# Side-chain replacements in a nanobody against a bacterial cytoskeletal protein

The target is a polymer-forming cytoskeletal protein from bacteria. Its binding site consists of strands and adjoining loops, where hydrophobic side chains lie close to positively charged lysines.

Target sequence: MSMSPEEKKPVTETSLTKALSRLGQNLIIDGTISGSDDLELAGNFSGKIDLPLHDLSIQKTARVKAEIKAKNVFIHGELDGKLQAERVVIGETGRFSGELIASKVSIQNGARFKGQIKISKDYQP

Starting nanobody (VHH) sequence: EVQLLESGGGEVQPGGSLRLSCAASGFTFSSSVMSWYRQAPGKQREWVSTISKGGTAFYAESVKGRFTISRDNAKNTLYLQMSSLRAEDTAVYYCAKSPSGGVYIGDDAFDYDYWGQGTLVTVKP

Folding the sequences together gives this model.
């Protein structure tokens, strides 16, 4: 039997982290998503997304037509619809059309935006 | 190096008009995203309007329809045409430059790294 010296690795007890759901680029979904996960969406989605305490990332391959309520929304793909969030980031590849209500909006160089922005300090999940 | 100098403030009666100017130097103005912010006495700085390098304009709901942001790239100057002025428009008005050409919208102005000294607009009761 060989005994290794006890190796001290920092055991970082991960604080409770929010779970992450991922919907792949080959999915076509029509419906309602709600719950308590962060969500990465890479496929085609039509309908409603209600994640008021969680983050939504619309990936580069995604094509989304929806009403969305989420805490932080990151847009790298196409989104058409109504968006209510605390913070919205439209990334370099992102394309948004419609109505956007948020406390903060960032539109990166290269992003496309068409529609209306309303700044509201009172995001209510 | 980067300098932003606001002018055009003053006293005006309710319903009146003013045009603010921001003279810019020390950077390539035509490639920049520029914003107007304002700060009333005792209040936090508030986002007013943003114009992209391509001329797309964004407005806070409280000023939409009354204020017009514009730019003259030949003169390196940002403008804010204010009309139908109200008592709540009384503030020091600041112009700001985006650090990376991104559009940052919201009262938290952390994402802007260059600011003018401000010009006071007073709307008489």
């Amino acid at each position: 039997m060989s005994m290794s010296p006890e190796e001290k690795k920092p055991v970082t007890e991960t604080s409770l982290t929010k779970a992450l759901s991922r919907l792949g680029q080959n999915l076509i979904i029509d419906g309602t998503i709600s719950g308590s996960d962060d969500l990465e969406l890479a496929g085609n989605f039509s309908g409603k997304i209600d994640l008021p305490l969680h983050d939504l990332s619309i990936q580069k391959t995604a094509r989304v037509k929806a009403e969305i309520k989420a805490k932080n929304v990151f847009i790298h793909g196409e989104l058409d619809g109504k968006l209510q969030a605390e913070r919205v980031v439209i990334g370099e590849t992102g394309r948004f059309s419609g109505e956007l209500i948020a406390s903060k909006v960032s539109i990166q160089n290269g992003a496309r935006f068409k529609g209306q922005i309303k700044i509201s300090k009172d995001y209510q999940p | 190096e980067v300098q932003l100098l606001e002018s055009g403030g003053g006293e005006v009666q309710p319903g009146g008009s003013l045009r603010l100017s921001c003279a810019a130097s020390g950077f390539t103005f035509s490639s920049s995203v520029m914003s107007w912010y304002r700060q009333a006495p005792g209040k936090q700085r508030e986002w007013v309007s943003t114009i992209s390098k391509g001329g797309t304009a964004f407005y806070a709901e409280s000023v939409k329809g009354r204020f017009t942001i514009s730019r003259d790239n030949a003169k390196n100057t940002l403008y804010l045409q204010m009309s139908s002025l109200r008592a709540e428009d009384t503030a020091v008005y600041y112009c700001a430059k985006s650090p990376s050409g991104g559009v940052y919208i919201g009262d938290d102005a952390f994402d802007y790294d260059y600011w003018g000294q401000g010009t006071l607009v007073t709307v008489k009761p």

All structures and outcomes here are computed predictions, untested by experiment. Numbering runs sequentially along each chain and follows no antibody scheme. Target residues are always labelled as such, and all others belong to the binder.

In the starting design, CDR3 residues Val103 and Ile105 form main-chain hydrogen bonds with target Ile107 and target Val105, respectively. Val103 also rests against target Ile107, Tyr104 against target Ser106, and both Ile105 and framework Trp47 against target Ile119. Phe58 in CDR2 covers a hydrophobic patch, while Asp107 and Asp108 form salt bridges with target Lys121 and target Lys104, respectively. Each step modifies the incumbent, the best design so far, and is judged against it.

## CDR3 and the hydrophobic contact of CDR2

Step 1. Following p.Phe110Ser in CDR3, the target is predicted to be bound far worse than by the incumbent. Phe110 has no stable contact with the target, yet the serine variant cannot be placed reliably. Direct contacts do not explain the loss, which might reflect a change in loop shape.

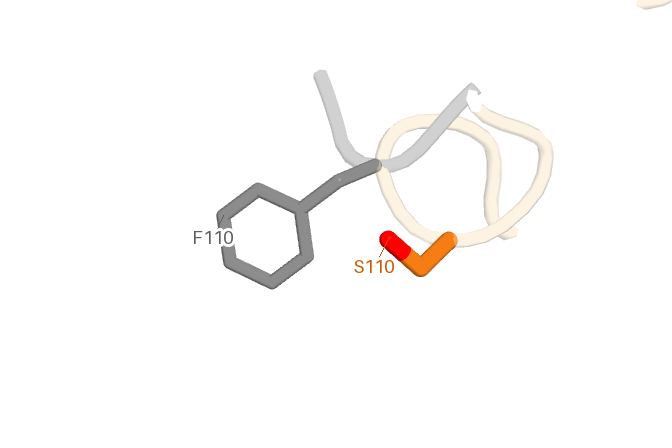
Close-up of p.Phe110Ser, with the old side chain gray and the new one orange; target residues, blue in other close-ups, are too distant to appear. These views use one predicted model apiece and draw its polar contacts as dashes; the discussion ignores those that don't recur across predictions.

Step 2. Under p.Phe58Leu in CDR2 and p.Gly106Leu in CDR3, computed affinity moves sharply downward. Phe58 lies against target Ile107, Phe113 and Ile117, and Gly106 grazes target Ser103 and Ile119, whereas the variant has no dependable binding mode. Either the lost ring or the bulk added at the glycine could be responsible.

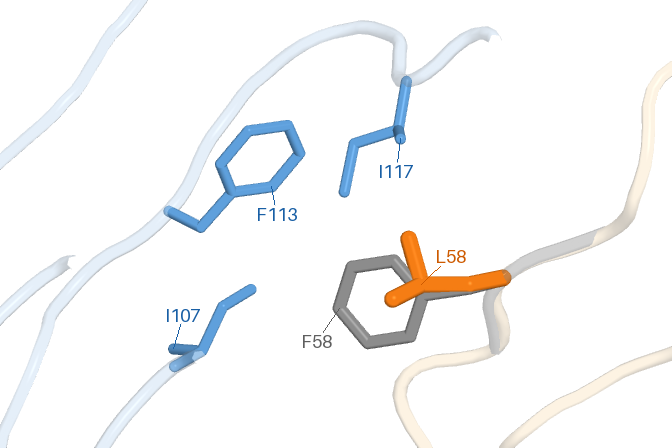
The p.Phe58Leu replacement, overlaid on the earlier pose, with target Ile107, Phe113 and Ile117.

Step 3. For predicted binding, p.Val103Ala in CDR3 is strongly detrimental. Valine both hydrogen-bonds to and packs against target Ile107, and with alanine no convincing complex emerges. Alanine has the same backbone groups, so the missing methyl groups probably matter for seating this segment.

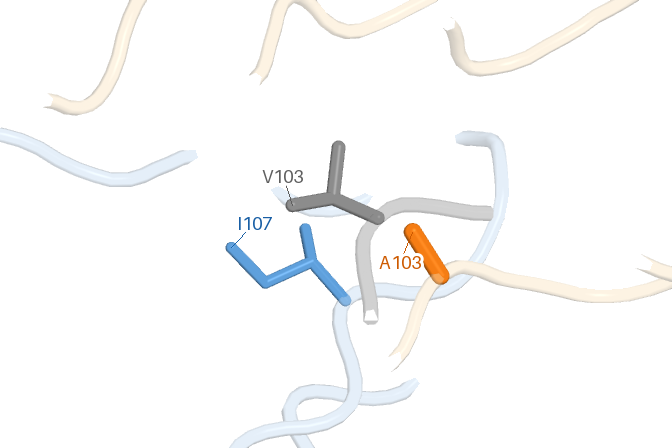
The p.Val103Ala replacement beside target Ile107.

Step 4. Following p.Phe58Ile and p.Tyr104Glu, the target is expected to be held much more weakly. The incumbent sets Phe58 on the hydrophobic patch and Tyr104 on target Ser106, but the variant's placement is uncertain. Two aromatic surfaces disappear as a charge arrives, and these effects cannot be separated.

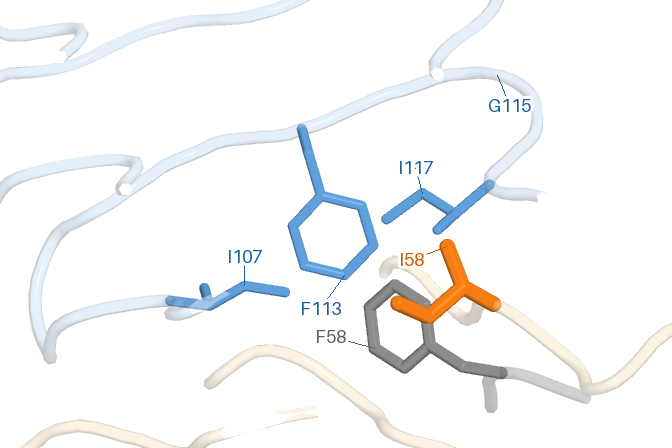
The p.Phe58Ile replacement with target Ile107, Phe113, Gly115 and Ile117.

Step 5. Under p.Val103Leu, modelled affinity falls steeply. Leucine is hydrophobic like valine, but no reliable arrangement succeeds the contact with target Ile107. Together with the alanine result, this suggests that the position needs valine's size or its branching close to the backbone. The starting design remains the incumbent.

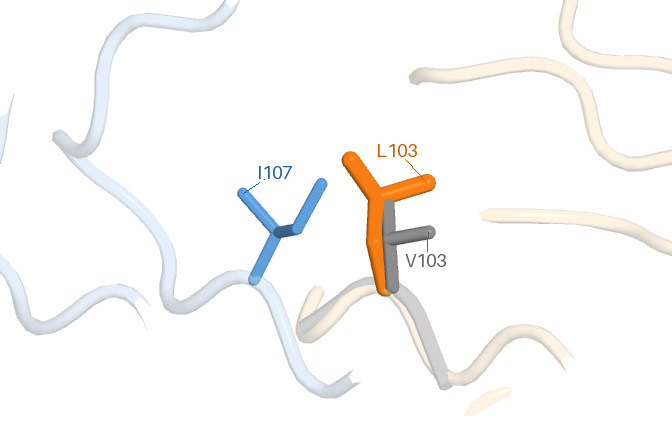
The p.Val103Leu replacement beside target Ile107.

## CDR3 and the polar borders of the site

Step 6. For binding to the target, p.Ser100Asp is predicted to be highly beneficial. Ser100 makes no lasting contact, and aspartate only brushes target Gln108, but elsewhere in CDR3 Asp111 gains a salt bridge with target Lys104. The benefit may therefore be indirect, arising from loop positioning or from added negative charge near a lysine-rich site. This variant becomes the incumbent.

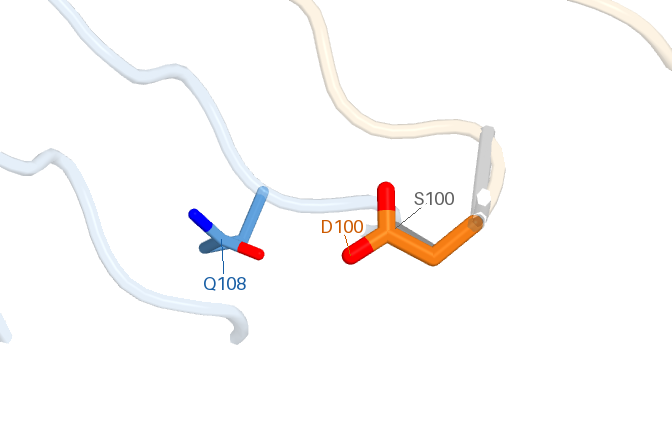
The p.Ser100Asp replacement near target Gln108.

Step 7. Following p.Asp107Gln and p.Asp108Trp, the target is predicted to be bound far less well. The aspartates lose their salt bridges with target Lys121 and Lys104. Gln107 only skims target Ser103 and Lys104, while Trp108 lies across target Lys104, Val105 and Ser106 and hydrogen-bonds to the backbone of target Val105. These new contacts apparently fail to make up for the lost charge pairing, although neither replacement is isolated.

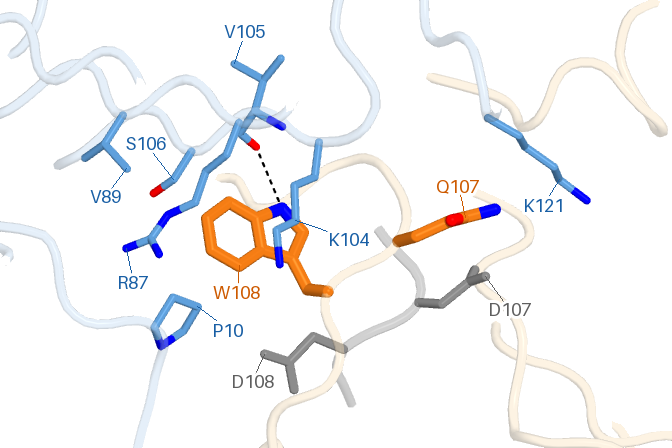
The p.Asp107Gln and p.Asp108Trp replacements, with the old binder overlaid on the new pose, among target residues including Lys104, Val105, Ser106 and Lys121.

Step 8. Under p.Asp100Asn, the computed affinity of the binder moves downward. A glancing contact with target Gln108 gives way to an equally faint one with target Asn109. Asparagine is close to aspartate in shape but is neutral, like the original serine, which supports a role for negative charge here. Asp100 stays.

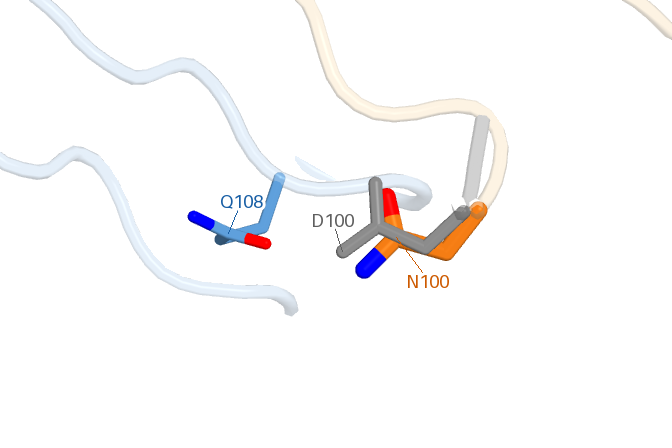
The p.Asp100Asn replacement near target Gln108.

Step 9. For modelled binding, p.Gly101Phe is severely detrimental. Gly101 sits just within reach of target Asn109, and the phenylalanine variant finds no well-defined position on the target. There may be too little room for a ring, or CDR3 may need a backbone conformation that glycine adopts most easily.

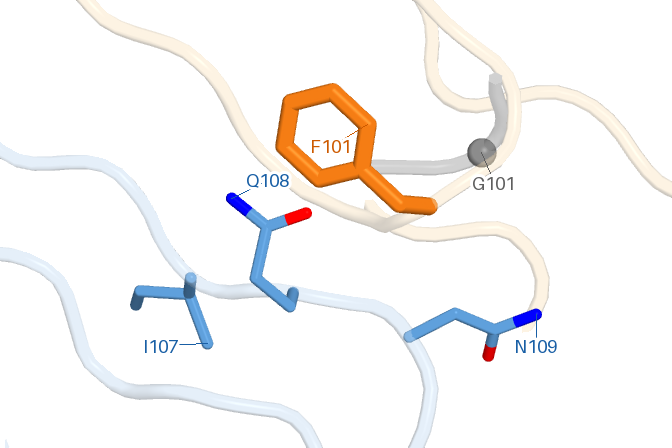
The p.Gly101Phe replacement, overlaid on the earlier pose, with target Ile107, Gln108 and Asn109.

Step 10. Following p.Asp107Ala, the target is expected to be bound worse than by the incumbent. The salt bridge with target Lys121 disappears, leaving alanine in marginal contact with target Ser103. Because this replacement is made alone, it points more directly than step 7 to a contribution from the carboxylate. Asp107 is retained.

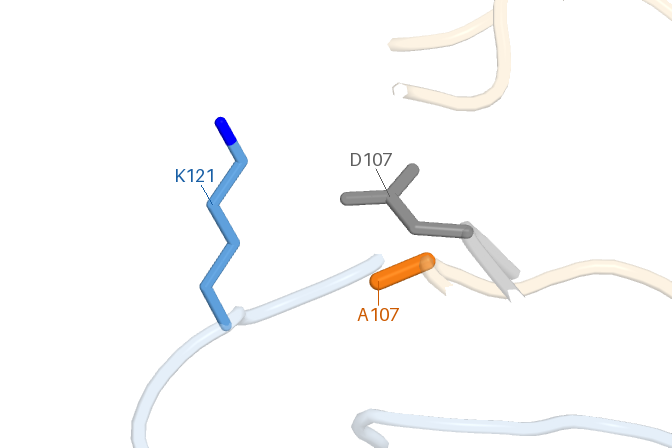
The p.Asp107Ala replacement beside target Lys121.

## Around the hydrophobic face of the target strands

Step 11. Under p.Ile105Trp in CDR3, predicted affinity drops a long way. In the incumbent, Ile105 pairs its backbone with target Val105 and fits against target Ile117 and Ile119. Tryptophan yields no trustworthy complex, plausibly because its large, rigid indole cannot fit while the two backbones stay close enough to bond.

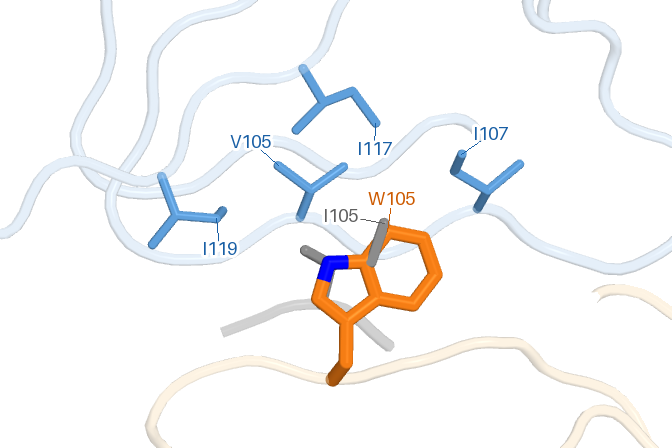
The p.Ile105Trp replacement, overlaid on the earlier pose, with target Val105, Ile107, Ile117 and Ile119.

Step 12. For computed binding, the combination of p.Phe58Trp and p.Phe110Ser is strongly beneficial. Whereas Phe58 meets target Ile107, Phe113 and Ile117, Trp58 rests on target Ile117 alone. Ser110 lightly touches target Lys104, where Phe110 has no steady partner. These contacts do not readily explain so large a gain.

The poor result of p.Phe110Ser in step 1 makes the broad tryptophan ring a plausible contributor. However, that earlier design lacks Asp100, and p.Phe58Trp is not tested alone, so the credit belongs to the pair. Both replacements enter the incumbent.

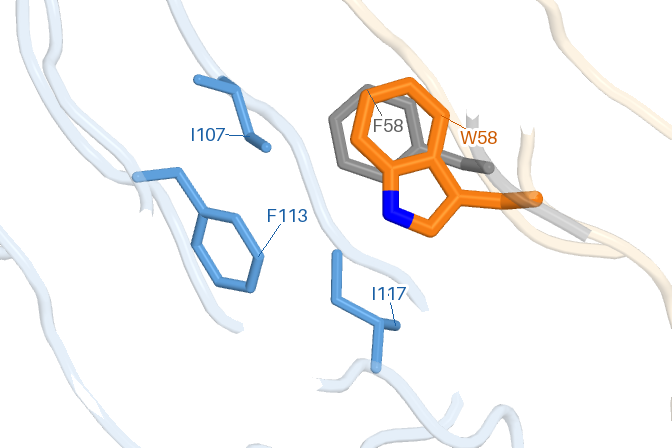
The p.Phe58Trp replacement with target Ile107, Phe113 and Ile117.

Step 13. Following p.Trp58Met, the target is predicted to be held far more weakly. The indole that covers target Ile117 is removed, and the binder's orientation becomes uncertain. Methionine is hydrophobic but slender and flexible, so the patch seems to prefer a flat aromatic surface. The paired replacements containing leucine or isoleucine at this position are consistent with that reading.

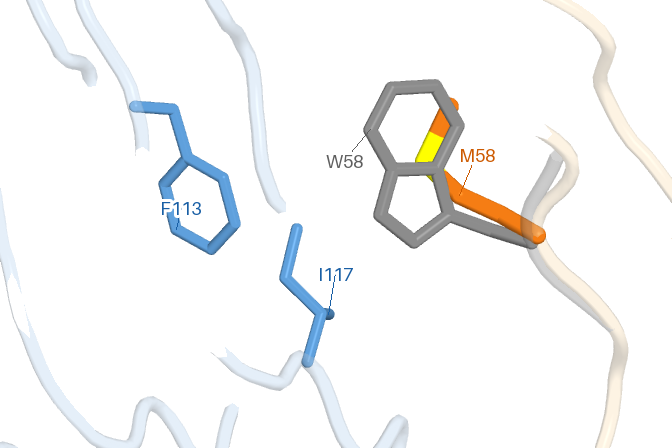
The p.Trp58Met replacement, overlaid on the earlier pose, with target Phe113 and Ile117.

Step 14. Under p.Ile105Leu, modelled affinity moves upward. Leucine keeps the main-chain hydrogen bond with target Val105 and extends the packing, confined to target Ile119 in the incumbent, to target Val105 and Ile117 as well. Moving the branch one carbon outward probably fits the same volume more closely to this surface. Leu105 is carried forward.

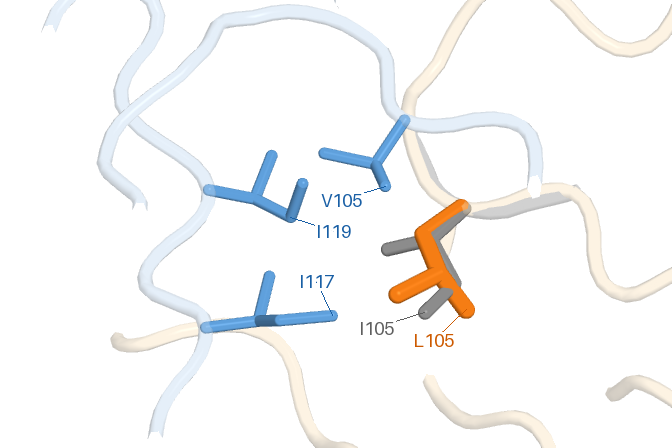
The p.Ile105Leu replacement with target Val105, Ile117 and Ile119.

## CDR3 near the target lysines and adjoining strands

Step 15. For predicted binding, p.Asp107Ser is highly detrimental. Serine gives up the salt bridge with target Lys121 and merely grazes target Lys104. That second lysine also loses its packing with Asp108 and its salt bridge with Asp111, suggesting that Asp107 helps to align the whole acidic stretch in this design.

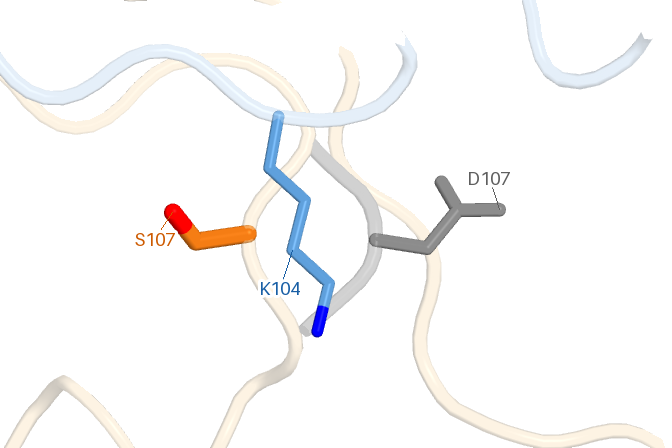
The p.Asp107Ser replacement near target Lys104, with the old binder overlaid on the new pose.

Step 16. Following p.Gly101Arg and p.Leu105Val, the target is expected to be bound much worse. In the incumbent, Gly101 brushes target Asn109 and Leu105 nestles against target Val105, Ile117 and Ile119, but the variant has no credible placement. Arginine adds bulk and positive charge, while valine shortens a hydrophobic contact, and either change or both could account for the loss.

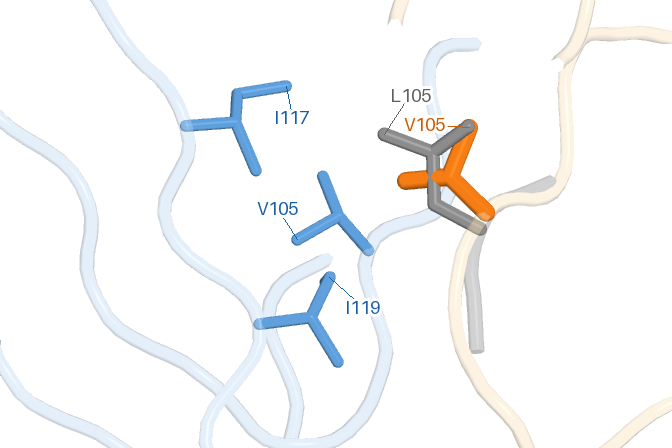
The p.Leu105Val replacement with target Val105, Ile117 and Ile119.

Step 17. Under p.Ser110Pro, computed affinity moves far downward. The faint contact of Ser110 with target Lys104 is lost, as is the salt bridge from neighbouring Asp111 to that lysine. Proline restricts the backbone and may turn Asp111 away from its partner. The incumbent keeps Ser110.

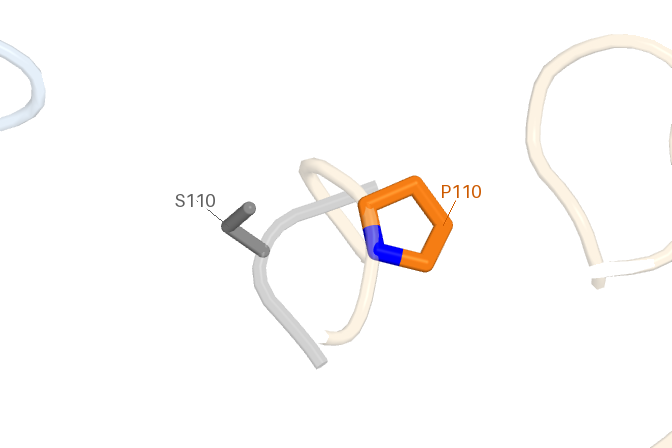
The p.Ser110Pro replacement, with the old binder overlaid on the new pose and no target residue near enough to draw.

## The interface as a whole

The best design overall is the variant from step 14, which carries p.Phe58Trp, p.Ser100Asp, p.Ile105Leu and p.Phe110Ser. It is predicted to bind far better than the starting design. Its interface is modelled with confidence and also includes framework Glu61 resting against target Lys118.

Final sequence: EVQLLESGGGEVQPGGSLRLSCAASGFTFSSSVMSWYRQAPGKQREWVSTISKGGTAWYAESVKGRFTISRDNAKNTLYLQMSSLRAEDTAVYYCAKSPDGGVYLGDDASDYDYWGQGTLVTVKP

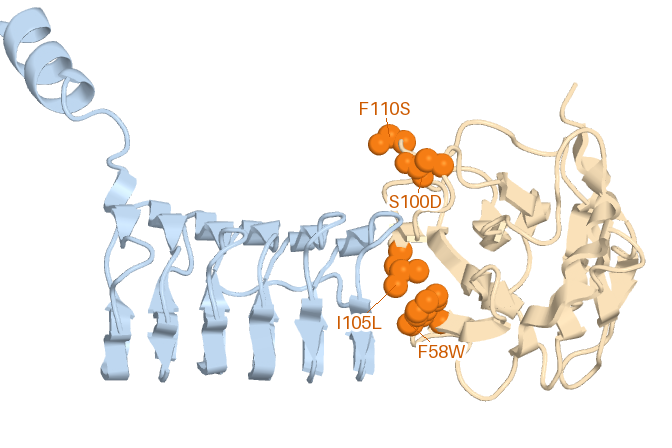
The whole final complex, with the target pale blue, the binder pale orange and side chains that differ from the start as orange spheres.

The predictions favor a CDR3 that pairs its backbone with target Val105 and Ile107 and presents medium-sized aliphatic side chains, with valine at binder position 103 and leucine at 105. Tyr104 lies between them on target Ser106. Beside this segment, they favor a broad aromatic residue at position 58 over target Ile117, with Trp47 on target Ile119. The best combination tested pairs Trp58 with Ser110.

Around this hydrophobic centre, the predictions favor acidic side chains: Asp107 for target Lys121, Asp108 and Asp111 for target Lys104, and Asp100 despite its slight direct contact. They disfavor neutralizing Asp100 or Asp107, shrinking or lengthening Val103, removing the ring at position 58, placing bulky aromatics at 101 or 105, and introducing proline at 110.